Nanobody mutations against a bacterial four-helix bundle protein

A phenylalanine on one helix marks this site on the target, a bacterial four-helix bundle protein. The starting nanobody gathers hydrophobic side chains from CDR1 and CDR3 around that ring, while CDR2 lies along a neighbouring loop. None of these nanobodies has been made or assayed, so every structure and binding effect is a prediction.

Target sequence: MSNENLKQRTKKFALDVIKLVETLPNDRTSHVLGGQLLRAGTSVGANYRAACRARSAADFISKIGIVEEEADESSYWIELLVDAGKLEADKSGPLLDESGELVAISVGSINTARRNNARKSAKPSANRIPHSALRTPH

Starting nanobody: EVQLQESGGGLVQAGGSLRLSCAASGSVFDIFQMGWYRQAPGKQREVVAVIYSGGGTEYVDSVKGRFTISRDNAKNTVYLQMNSLKPEDTAVYYCNVVRIINGLTEEWGKGTLVTVSS

Numbering runs sequentially along each chain and follows no antibody convention. Each variant is built on, and compared with, the best design so far, called the incumbent.

1. F32->Y, in CDR1, is expected to give a much stronger binder. Either ring rests against the target's phenylalanine, F60, and the added hydroxyl has no evident partner. Elsewhere, binder D30 settles against target L6, while binder N102 loses its hydrogen bond to target R9. These small shifts do not explain so large a gain. Y32 is carried forward.

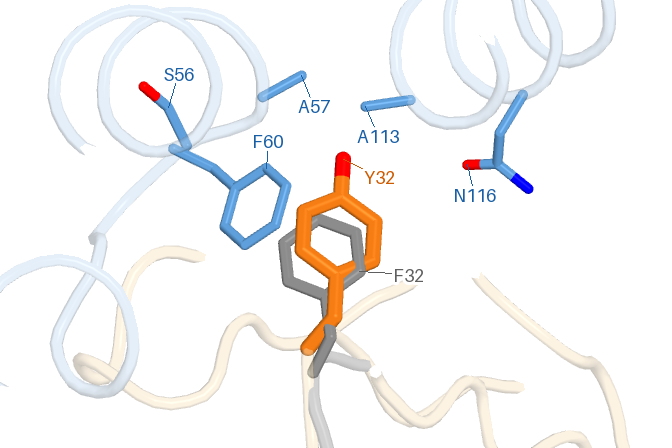
F32->Y near target F60, A113 and N116, with the old side chain in gray, the new one in orange and target residues in blue. The close-ups each come from a single predicted structure, whose polar contacts are dashed; the text counts only contacts that most of the models share.

2. With D30->S, also in CDR1, the nanobody is far less likely to bind, by the model. The aspartate lies against target N5 and L6 and hydrogen-bonds to Y48 and the L6 backbone. Serine only grazes Y48, and binder I100 also loses L6. Serine probably lacks the reach to bridge these partners, and a new hydrogen bond from binder Y37 to target R119 does not compensate.

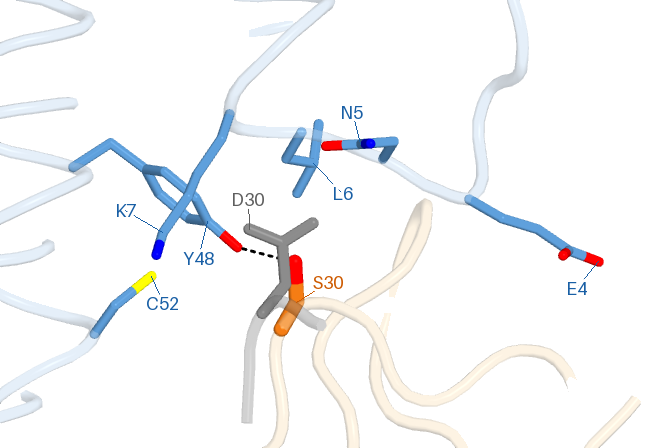
D30->S beside target N5, L6, K7 and Y48.

3. Pairing S53->F in CDR2 with L104->F in CDR3 is expected to make a much weaker binder. In the incumbent, the serine hydrogen-bonds to the backbone of target C52, and the leucine nestles among target F60, S109, T112 and A113. The variant cannot be placed reliably on the target. Crowding is plausible, but either ring could be responsible.

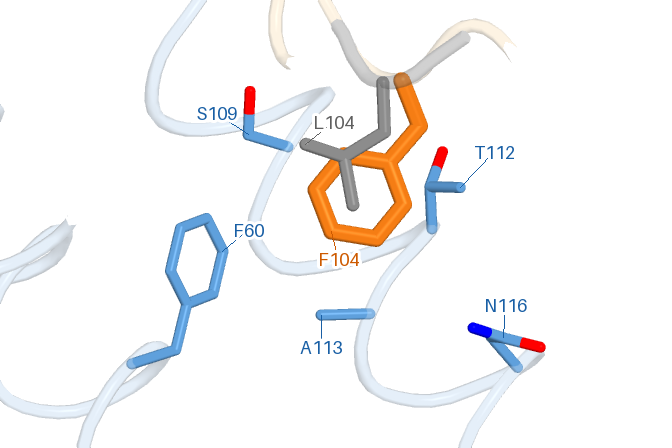
L104->F among target F60, S109, T112 and A113.

4. L104->I alone leaves the nanobody much less likely to bind in the model. Isoleucine meets the same target residues as leucine, though binder D30 and I100 no longer press against target L6. Since hydrophobicity hardly changes, shape is the likely issue: branching next to the backbone may fit this helical surface poorly.

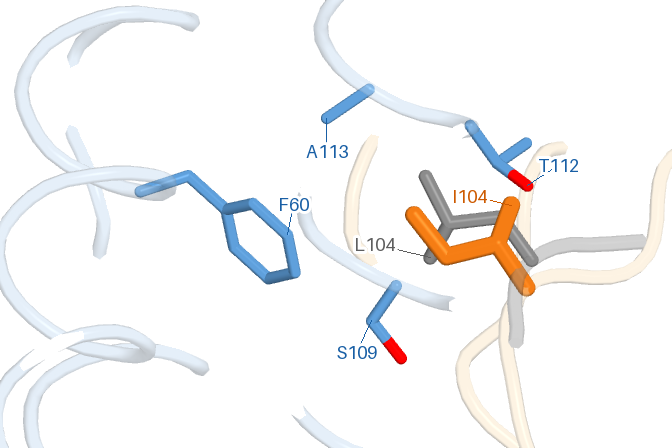
L104->I with target F60, S109, T112 and A113.

5. The CDR2 mutation Y52->D is expected to yield a far weaker binder. The tyrosine spreads across target R55, S56 and A57 and hydrogen-bonds to K120, whereas the aspartate variant has no dependable modelled placement. A carboxylate might seem suited to those basic neighbours, but it probably cannot replace the ring's breadth and reach.

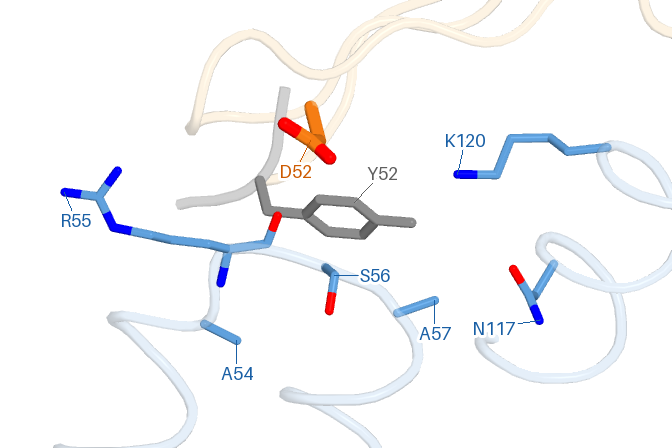
Y52->D near target R55, S56, A57 and K120.

6. S53->G makes the nanobody more likely to bind, by the model. The hydrogen bond to the target's C52 backbone goes, and glycine merely brushes C52, R53 and A54, while binder Q33 gains a hydrogen bond to target N116. Removing the side chain may let CDR2 settle more comfortably against the target loop. G53 joins Y32 in the incumbent.

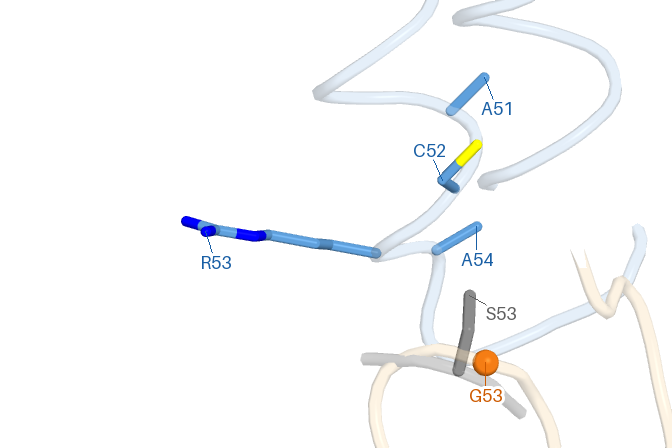
S53->G alongside target C52, R53 and A54.

7. A variant with G55->L in CDR2 and L104->I in CDR3 is expected to be a weaker binder. The glycine skims target A54 and R55, and its replacement skims only A54. Isoleucine keeps target T112 but gives up F60, S109 and A113. That loss fits the earlier result for L104->I, although the effect of G55->L cannot be separated out.

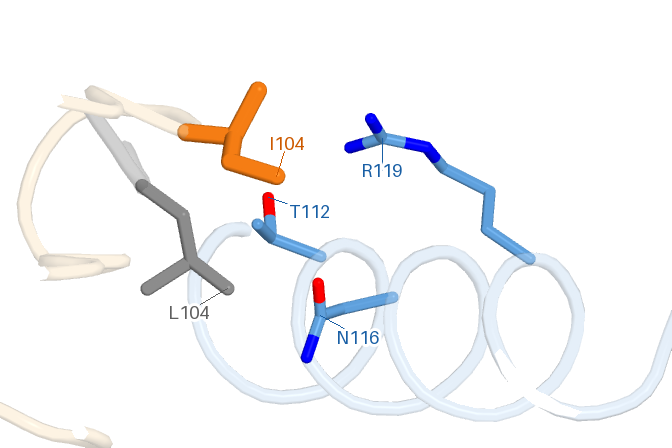
L104->I near target T112, N116 and R119, with the old binder superimposed on the new pose.

8. After N102->T, in CDR3, the model finds the nanobody about as likely to bind as before. In this incumbent the asparagine has only glancing contact with target R9 and I105, and threonine retains a light touch on I105. Exchanging small polar residues at the rim seems to matter little, and N102 stays.

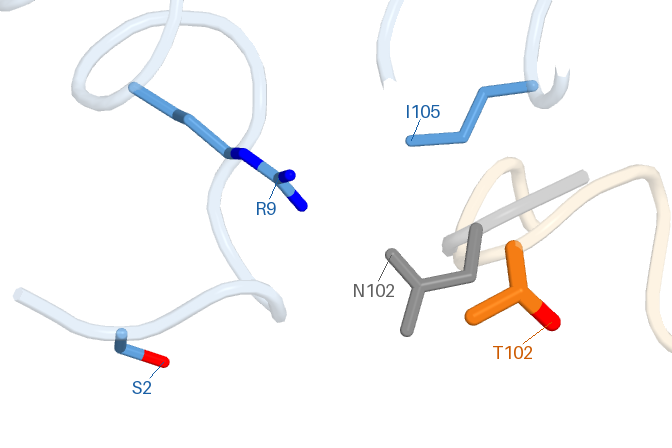
N102->T with target S2, R9 and I105.

9. Together, F29->W in CDR1 and Y52->V in CDR2 are expected to produce a much weaker binder. The phenylalanine leans on target N3 and N5, the tryptophan only on N5. Valine keeps target R55 but loses S56, A57 and the hydrogen bond to K120, and the nanobody shifts position. The missing tyrosine is a reasonable suspect, given Y52->D, but the tryptophan may contribute.

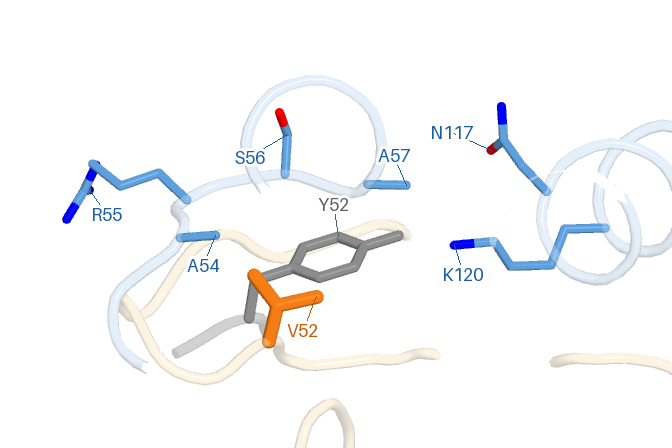
Y52->V beside target R55, S56, A57 and K120.

10. E106->Y, in CDR3, is expected to give neither a stronger nor a weaker binder. A salt bridge to target R119 gives way to a hydrogen bond with target N116, and the nanobody moves. Binder D30 gains a hydrogen bond to the target's K7 backbone, while binder Q33 and V50 lose target N116 and K120, respectively. The exchanges appear to cancel, and E106 is retained.

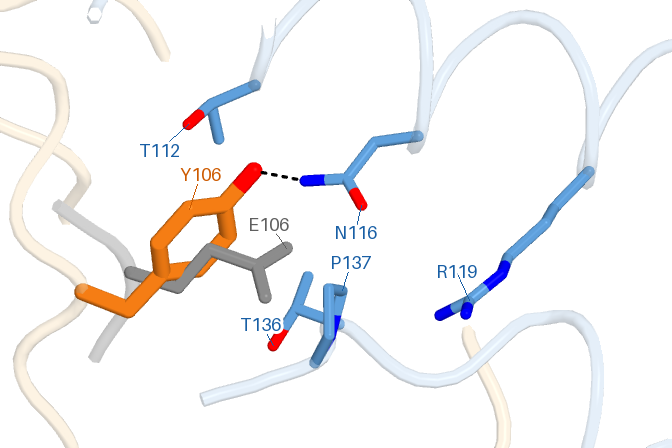
E106->Y near target T112, N116 and R119.

11. G56->L, in CDR2, makes binding far less likely, by the model. Leucine lies against target R55, which glycine scarcely reaches, and binder Y37 gains contact with target R119. However, binder Y52 loses target A57. The extra bulk may disturb the tyrosine's seating, or the turn may need glycine's flexibility.

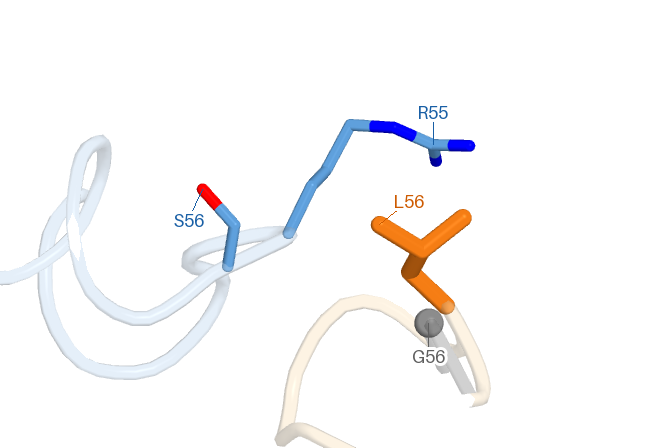
G56->L next to target R55 and S56.

12. Combining I31->V in CDR1 with R99->L in CDR3 is expected to make a stronger binder. Position 31 only grazes target C52 in either form, and position 99 has no consistent target partner. Binder D30, however, gains a salt bridge to target K7 and rests against K7 and C52, giving up its L6 backbone hydrogen bond. Binder F29 loses target N5. The benefit looks indirect and cannot be assigned to either mutation. Both enter the incumbent.

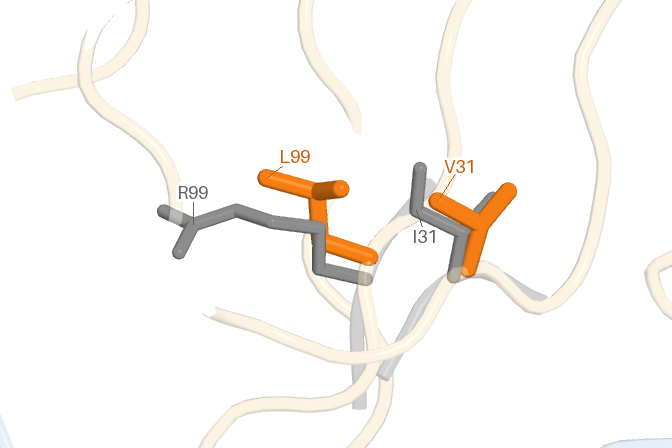
I31->V and R99->L, with no target residue near enough to be drawn.

13. With G53->R and G54->S in CDR2, the nanobody is much less likely to bind, according to the model. The incumbent's G53 sits lightly against the target loop, while G54 uses its backbone to hydrogen-bond with target R55 and the A54 backbone. No trustworthy arrangement emerges for the variant. Side chains may obstruct this close approach, and arginine would bring positive charge near target R53 and R55.

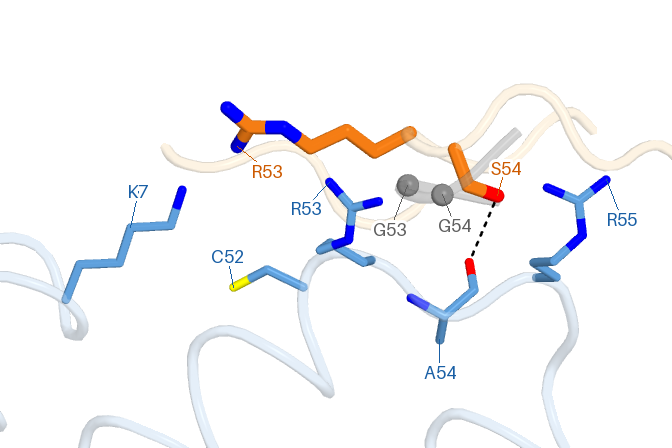
G53->R and G54->S beside target C52, R53, A54 and R55.

14. The CDR1 pair D30->I and Q33->N is expected to give a far weaker binder. Isoleucine still touches target K7 and C52 but cannot form the K7 salt bridge or the Y48 hydrogen bond. Asparagine preserves the hydrogen bond to target N116. The nanobody shifts, with its I100 trading target F60 for C52. Losing the carboxylate is the likelier cause, given D30->S, though this variant does not isolate it.

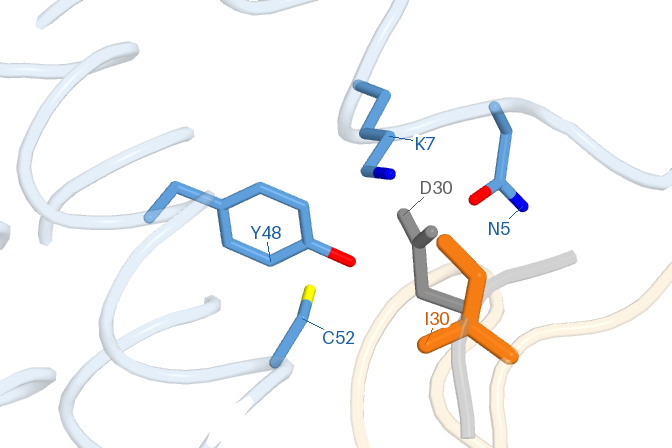
D30->I among target N5, K7, Y48 and C52.

15. I100->P, in CDR3, leaves the nanobody less likely to bind, by the model. Isoleucine sits against target Y48 and F60, whereas proline only brushes E4, L6 and Y48. Binder N102 loses the R9 hydrogen bond and I105 contact that it makes in this incumbent, although binder S27 and F29 pick up target N3 and N5. Proline probably both removes useful hydrophobic contact and reshapes the loop, so I100 stays.

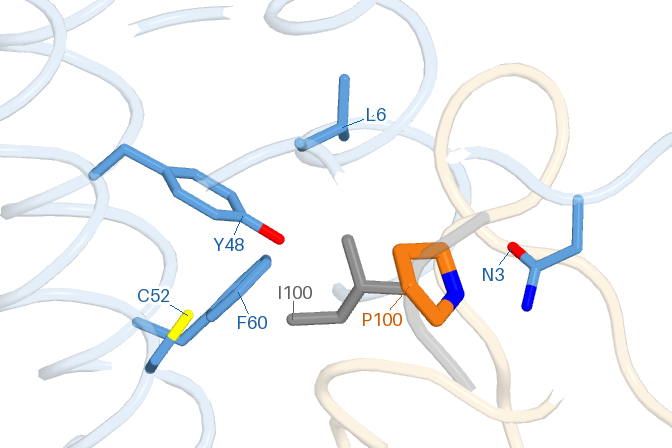
I100->P near target L6, Y48 and F60.

The best design carries F32->Y, S53->G, I31->V and R99->L, and is expected to be a much stronger binder than the starting nanobody, with a confidently modelled interface.

Final sequence: EVQLQESGGGLVQAGGSLRLSCAASGSVFDVYQMGWYRQAPGKQREVVAVIYGGGGTEYVDSVKGRFTISRDNAKNTVYLQMNSLKPEDTAVYYCNVVLIINGLTEEWGKGTLVTVSS

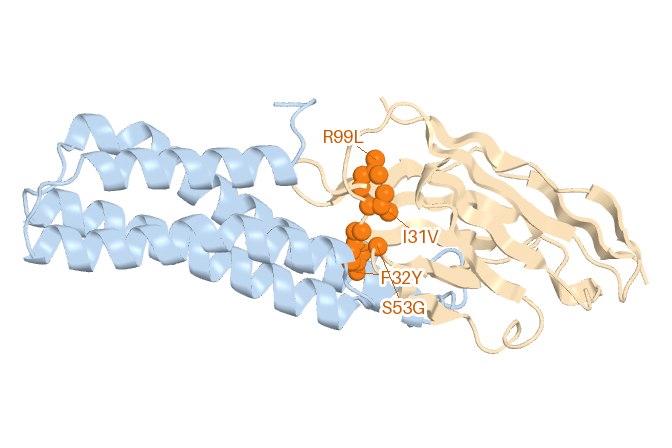
The whole final complex, with the target pale blue, the binder pale orange and side chains that differ from the start as orange spheres.

The predictions favor a closely fitted hydrophobic cluster around target F60, with tyrosine at binder position 32, isoleucine at 100 and leucine at 104. Beside it, they favor aspartate at 30, to engage target K7 and Y48. CDR2 does best with tyrosine at 52, spanning target R55 to A57 and reaching K120, followed by glycines that let the backbone approach the target loop. Binder V31 and L99 are favored as a pair, while 102 tolerates threonine and 106 tyrosine. The changes to avoid, by the model, are removing the binder's D30 carboxylate or Y52 ring, adding bulk to the CDR2 glycines, and placing proline at 100 or isoleucine at 104.